# Recognition of a heterokaryon incompatibility protein by a nanobody

An isoleucine stood out among the histidines and arginines of one loop in the target, a heterokaryon incompatibility domain-containing protein from leotiomyceta. This loop and its neighbouring strands and loops formed the site for a 126-residue nanobody. All structures and outcomes described here came from computation, not measurement.

Target sequence: MSFKYDTLDPNQRQIRLLSIHRSIVGRGPIHCSLHTVSLDDSPEFEAISYVWGTEDATEHIFLDGNAFYVKPNVAKALYQLRRKSRRRIVWVDTICINQCDIDERNTQVPLMATIYTTAD

Starting nanobody: QVQLVESGGGSVQAGGSLRLSCAASGNISSIGQIGWFRQAPGKEREGVAALLWSNGNTYYADSVKGRFTVSLDNAKNTVYLQMNSLKPEDTALYYCAALVIPESSSPSLLGEDFYWGQGTQVTVSA

Backbone model:
Amino acid sequence: MSFKYDTLDPNQRQIRLLSIHRSIVGRGPIHCSLHTVSLDDSPEFEAISYVWGTEDATEHIFLDGNAFYVKPNVAKALYQLRRKSRRRIVWVDTICINQCDIDERNTQVPLMATIYTTAD
Amino acid sequence: QVQLVESGGGSVQAGGSLRLSCAASGNISSIGQIGWFRQAPGKEREGVAALLWSNGNTYYADSVKGRFTVSLDNAKNTVYLQMNSLKPEDTALYYCAALVIPESSSPSLLGEDFYWGQGTQVTVSA
Repeated sequence: MSFKYDTLDPNQRQIRLLSIHRSIVGRGPIHCSLHTVSLDDSPEFEAISYVWGTEDATEHIFLDGNAFYVKPNVAKALYQLRRKSRRRIVWVDTICINQCDIDERNTQVPLMATIYTTAD
Repeated sequence: QVQLVESGGGSVQAGGSLRLSCAASGNISSIGQIGWFRQAPGKEREGVAALLWSNGNTYYADSVKGRFTVSLDNAKNTVYLQMNSLKPEDTALYYCAALVIPESSSPSLLGEDFYWGQGTQVTVSA
């Protein structure tokens, strides 16, 4: 099975948040899950703003149990967040937005200022 | 929701072996990871070995890699920790732990919970 995004309802100001799972051993592979929330529900999360570079998405994480490929800088950021942060709920545009869905991108990009100002 | 019952602890001389068991029951389908933590007196609890329930992949702390093996008997829903070449520094209270991933419809977004066994003592004498 491969990972597949659920549909977002732009009329409800929905976004996806990434939950970075704890690890028993602490250095195991990154496991995450996506959760649809409304910005109107005042969710608590940290927004990640990185310059991801031009490298190919050659690193994999497990997203909802499926291999999901990310850029190496994204993987490094997730490993750091898993180790350092008690709050492991984040927004990361390359994961939380379905980058292959142009209609979704068009509705999510206008929300980005609100996402960054709503974030902790 | 998930219950874990441990057994197999005891005392052994350095270089010896022990096998811990952890029988899981309840909502087994919600388990994402299962494995073992240990806590020595005066130290923080540390993860030792883990197994992904879905595919059986295993992961180990550097301090035990090559000496400990975690495995799963799906028919019995029982996870084992085979501990070989035991050292005095392996002396600790060993806990079975399950990381439960709530279903996507759960209202709790932070919904990862550890479920813990009661702990079983392992003592390794010089």

Numbering runs sequentially along each chain, and residues belong to the binder unless assigned to the target. Initially, that isoleucine, target Ile24, lay against Phe37, Ala50 and Phe114, while Leu109 and Leu110 of CDR3 rested on the target's strands.

## 1. Gln33→Arg and Ser105→Asp

Gln33 in CDR1 hydrogen-bonded to the backbone of target Ile24, whereas Ser105 in CDR3 had no lasting partner. Relative to the starting design, Gln33→Arg with Ser105→Asp lowered predicted affinity. No reliable binding geometry emerged. Arginine may have suited the arginine-bearing target loop poorly, although neither mutation was tested alone.

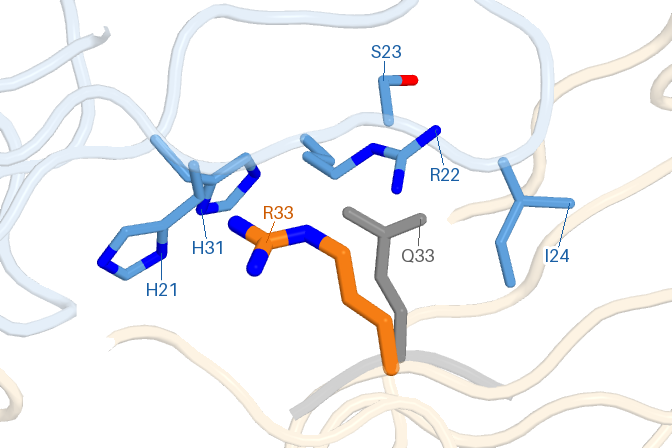
Gln33→Arg, overlaid on the earlier pose near target His21, Arg22, Ser23, Ile24 and His31, with the old side chain gray, the new orange and target residues blue. These views use one predicted model apiece and draw its polar contacts as dashes; the text follows the consensus of the predictions, so the two can differ.

## 2. Leu109→Val

Leu109→Val shortened a CDR3 side chain that lay against target His35 and Val37. The predicted result was parity, and leucine stayed. Valine only grazed target Arg88 and Ile89, and Leu110 left the latter. Pro107 settled against target His35 and Ile89, perhaps compensating.

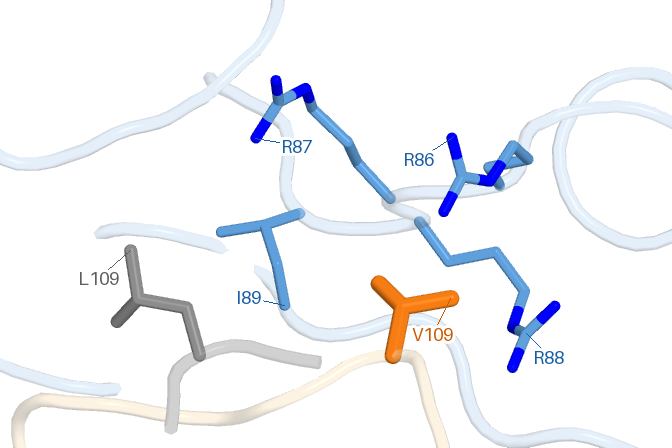
Leu109→Val near target Arg86, Arg87, Arg88 and Ile89, with the old binder overlaid on the new pose.

## 3. Gln33→Glu and Leu52→Ile

Gln33 bonded to the backbone of target Ile24, and Leu52 in CDR2 touched target His31. With Gln33→Glu and Leu52→Ile, the modelled association seemed to improve, and this variant became the current lead.

Glu33 kept the hydrogen bond and also nestled against target Ile24, while Ile52 met target Pro29. Leu99 gained contact with target His31, and Ile101 with target Asp64. A closer fit around the loop probably helped, but this comparison could not apportion the credit.

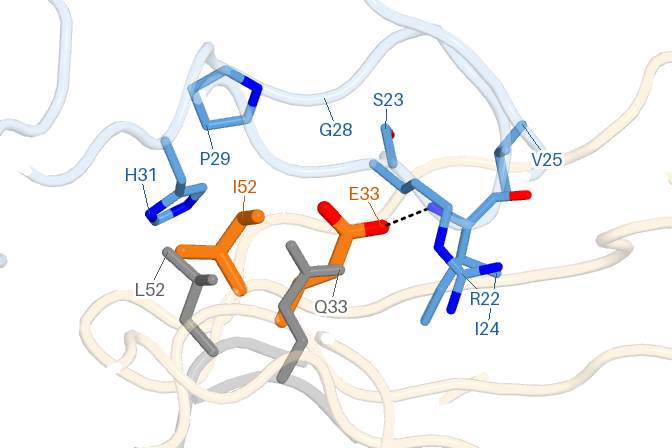
Gln33→Glu and Leu52→Ile with target residues including Ile24, Pro29 and His31.

## 4. Glu112→Asp

Glu112→Asp removed one methylene from a CDR3 acid that only brushed target Arg87. The target was predicted to be held more tightly, and the mutation was kept. Asp112 formed a salt bridge with target Arg22, while Asp113 lost its own bridge to that residue and Leu109 left target Leu17. Since the charge was unchanged, better placement of the carboxylate was the likely advantage.

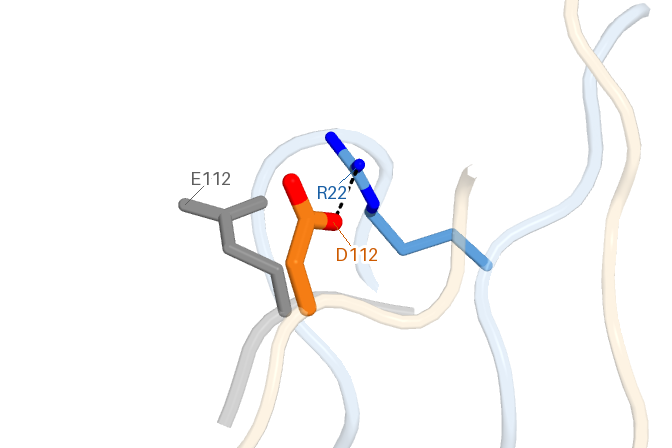
Glu112→Asp beside target Arg22.

## 5. Leu110→Tyr

Leu110 by now made only glancing contact with target Arg87 and Ile89. Leu110→Tyr outperformed the current lead in predicted binding and replaced it.

Tyrosine lay against target Glu44 and Ile89 and hydrogen-bonded to the backbone of the former. Tyr59 and Asp62 engaged target Arg27, through packing and a salt bridge respectively, and Asp112 gained a backbone hydrogen bond to target Arg87. A long aromatic side chain with a polar tip apparently reached surface that leucine could not.

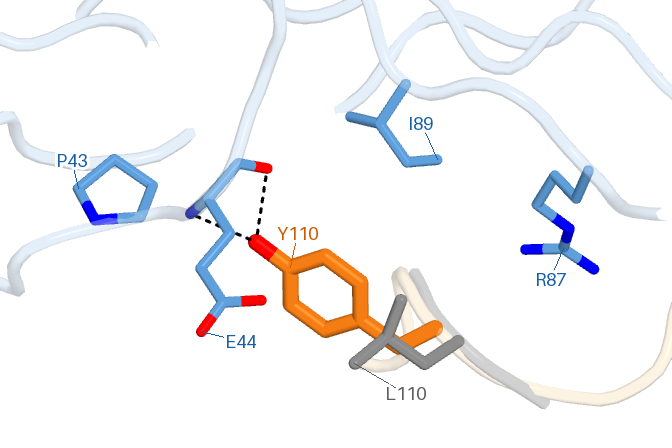
Leu110→Tyr among target Pro43, Glu44, Arg87 and Ile89.

## 6. Ser106→Glu

Ser106 in CDR3 skimmed target His35. Ser106→Glu left predicted affinity about level with the current lead and was not retained. Glutamate made the same marginal contact, suggesting that its charge found no useful partner.

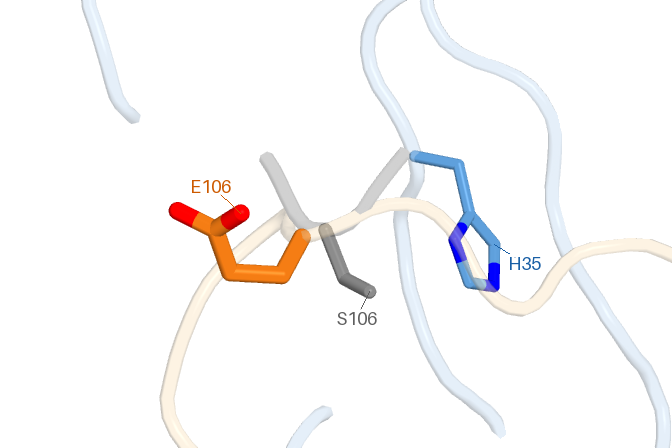
Ser106→Glu beside target His35.

## 7. Ser104→Lys and Ser105→Asp

In CDR3, Ser104 lightly touched target Asp6, Leu34 and Asp64, while Ser105 remained unengaged. Ser104→Lys with Ser105→Asp gave predicted parity, and the pair was set aside. Lys104 packed against target Asp6 in a salt bridge, and Pro102 reached target His21. Exposed ion pairs often barely repay the cost of shedding water, which may explain the lack of benefit.

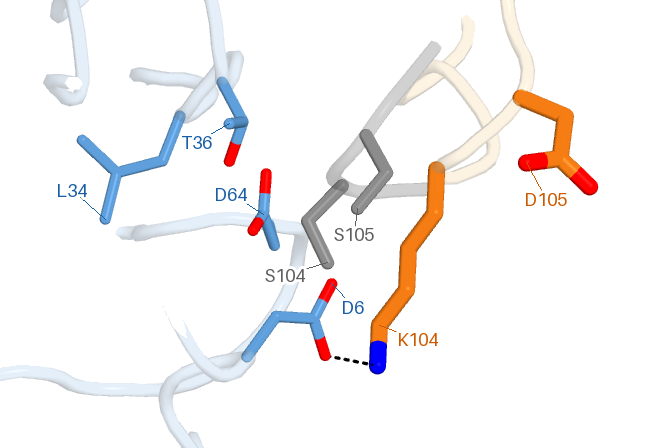
Ser104→Lys and Ser105→Asp with target Asp6, Leu34, Thr36 and Asp64.

## 8. Gly35→Leu

Gly35 in CDR1 sat just within reach of target Ile24. With Gly35→Leu, the computed association seemed to deteriorate sharply, and glycine stayed. The variant could not be placed with confidence. Glycine probably left room for the target's isoleucine, although leucine might also have disturbed the nanobody's own packing.

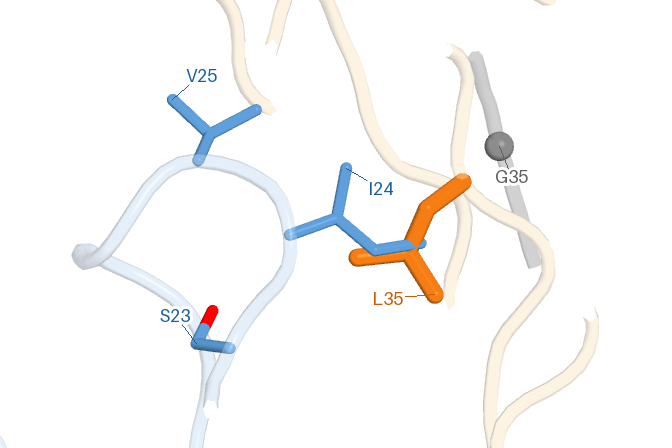
Gly35→Leu, overlaid on the earlier pose near target Ser23, Ile24 and Val25.

## 9. Leu109→Asp

Leu109 now rested on target His35 and Ile89 and made a backbone hydrogen bond to target Arg87. After Leu109→Asp, the target was expected to be held more weakly, and the mutation was dropped.

Aspartate formed a salt bridge with target Arg87 but gave up leucine's packing. Tyr110 lost target Glu44 and Tyr59 lost target Arg27, although Glu33, Pro107 and Phe114 gained contacts. Given the earlier tolerance of valine, this position appeared to prefer a nonpolar side chain.

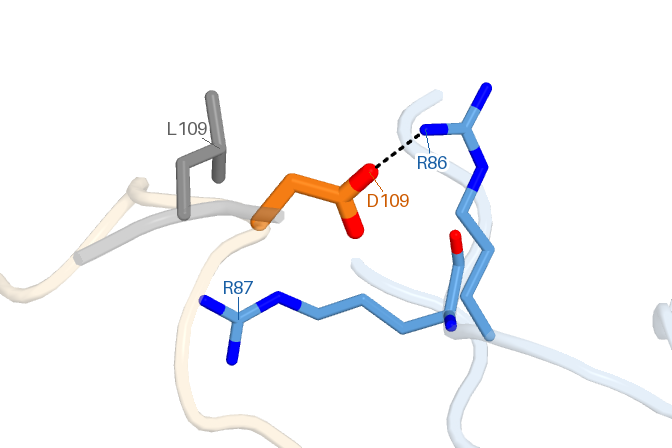
Leu109→Asp near target Arg86 and Arg87, with the old binder overlaid on the new pose.

## 10. Gly32→Asp and Phe114→His

Gly32 in CDR1 grazed target His31, and Phe114 in CDR3 covered target Arg22 and Ile24. Against Gly32→Asp with Phe114→His, the current lead remained by far the better predicted binder. The variant yielded no dependable complex. Histidine may have been too polar for this patch, or aspartate may have strained CDR1; the effects were not separated.

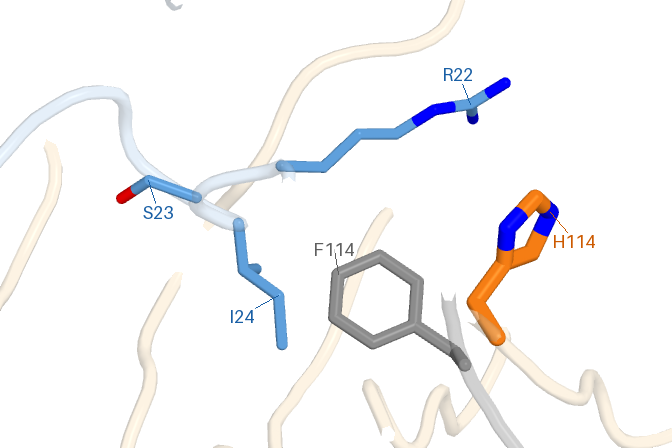
Phe114→His beside target Arg22, Ser23 and Ile24.

## 11. Leu109→Phe and Asp113→Ile

Leu109 contacted target His35, Arg87 and Ile89. Asp113, also in CDR3, lay against target His21, Arg22 and Arg87, hydrogen-bonding to the first and forming a salt bridge with the last. Leu109→Phe with Asp113→Ile greatly lowered predicted affinity and was discarded. The binding geometry was left uncertain. Removing a well-connected carboxylate was a plausible cause, as was crowding by phenylalanine.

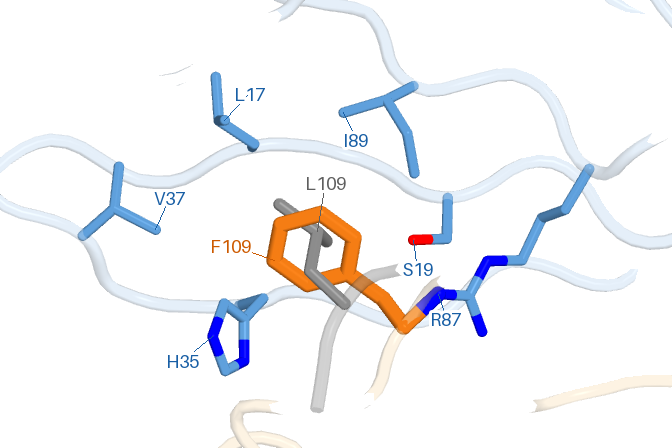
Leu109→Phe with target Leu17, Ser19, His35, Val37, Arg87 and Ile89.

## 12. Ile52→Leu

Ile52→Leu restored the original residue at a CDR2 position touching target Pro29. The prediction was parity, and isoleucine remained. Leucine met the same proline, so either isomer appeared adequate. This pointed to Glu33 as the source of the gain in variant 3, though the background had since changed.

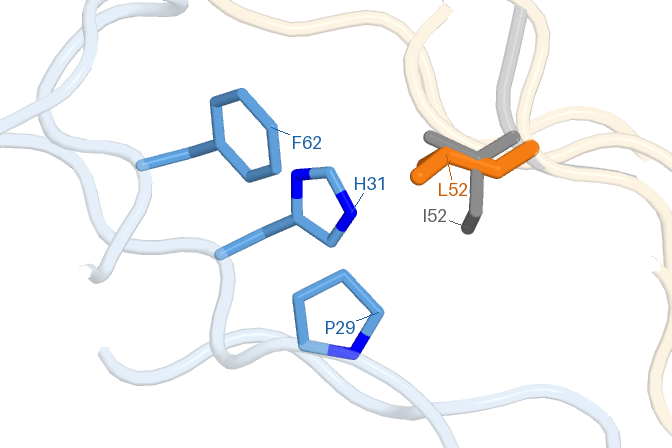
Ile52→Leu near target Pro29, His31 and Phe62.

## 13. Gly35→Lys and Ala50→Val

Gly35 bordered target Ile24, and Ala50 in CDR2 packed against it. With Gly35→Lys and Ala50→Val, the modelled association seemed to deteriorate severely, and neither was kept. No trustworthy pose was found. As in variant 8, bulk at position 35 may have excluded the target's isoleucine, though lysine's charge or the larger valine could have contributed.

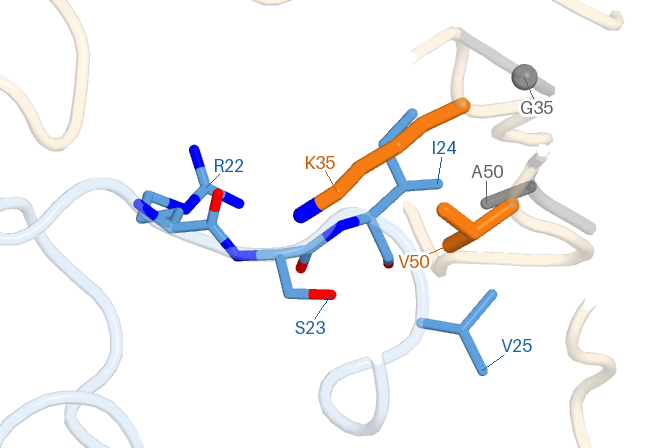
Gly35→Lys and Ala50→Val, overlaid on the earlier pose near target Arg22, Ser23, Ile24 and Val25.

## 14. Ser105→Asp and Pro107→Asn

Neither Ser105 nor Pro107 in CDR3 touched the target consistently. With Ser105→Asp and Pro107→Asn, the target was predicted to be held more tightly, and both entered the current lead.

Asp105 merely brushed target His35, and Asn107 had no stable partner, so the contacts did not explain the gain. Replacing proline might have relaxed the loop, but neither mutation was examined alone.

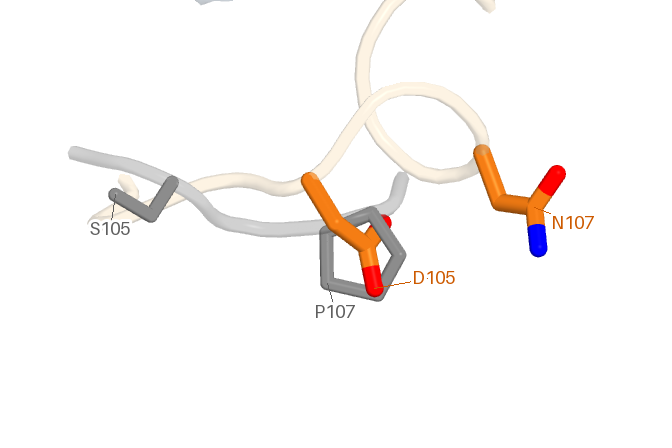
Ser105→Asp and Pro107→Asn, with the old binder overlaid on the new pose and no target residue near enough to draw.

## 15. Gly111→Leu

Gly111 in CDR3 made a backbone hydrogen bond to target Arg87. Compared with Gly111→Leu, the current lead was the better predicted binder and was retained. Leucine preserved that bond, and Pro102 gained contacts, but Asp112 and Asp113 lost hydrogen bonds to target Arg87, and Asp113 no longer packed against target Arg22. Glycine's flexibility probably helped position the neighbouring acids.

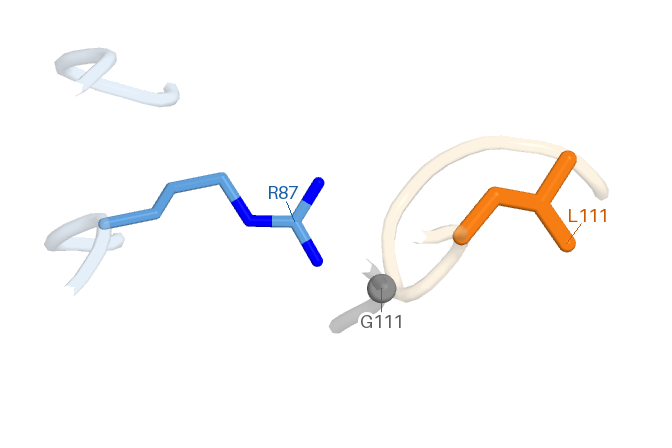
Gly111→Leu beside target Arg87.

## The final design

Variant 14 was the best overall, carrying Gln33→Glu, Leu52→Ile, Ser105→Asp, Pro107→Asn, Leu110→Tyr and Glu112→Asp. Its predicted binding was far better than that of the starting design, and its interface was modelled with confidence.

Final sequence: QVQLVESGGGSVQAGGSLRLSCAASGNISSIGEIGWFRQAPGKEREGVAALIWSNGNTYYADSVKGRFTVSLDNAKNTVYLQMNSLKPEDTALYYCAALVIPESDSNSLYGDDFYWGQGTQVTVSA

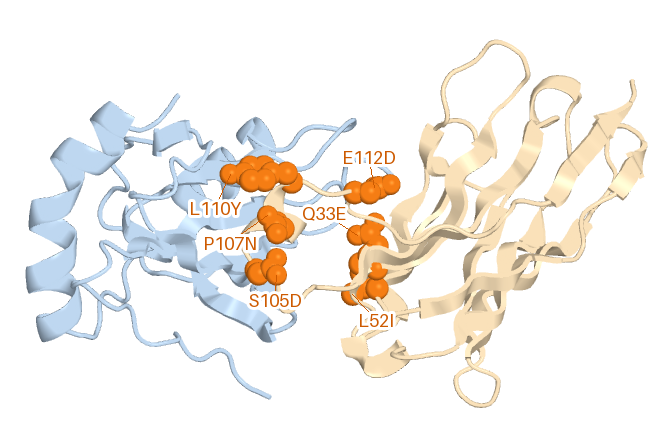
The final complex, with the target pale blue, the binder pale orange and side chains differing from the start as orange spheres.

## What the target asked of a binder

The predictions favored a hydrophobic cradle for target Ile24, built from Phe37, Ala50 and Phe114, with Gly35 apparently leaving room and Glu33 hydrogen-bonding to the target loop. Tyr59 and either leucine or isoleucine at position 52 covered target Pro29, while Leu99 and Ile101 met target His21 and His31.

They also favored an aliphatic residue at 109, tyrosine at 110, glycine at 111 and aspartates at 112 and 113, a stretch that engaged target Arg22, Glu44, Arg87 and Ile89. New charges at 104 and 106 brought no evident benefit. The changes to avoid were bulk at 35 or 111 and an acid at 109. On the weaker evidence of paired mutations, the predictions also argued against arginine at 33 and against giving up Asp113 or Phe114.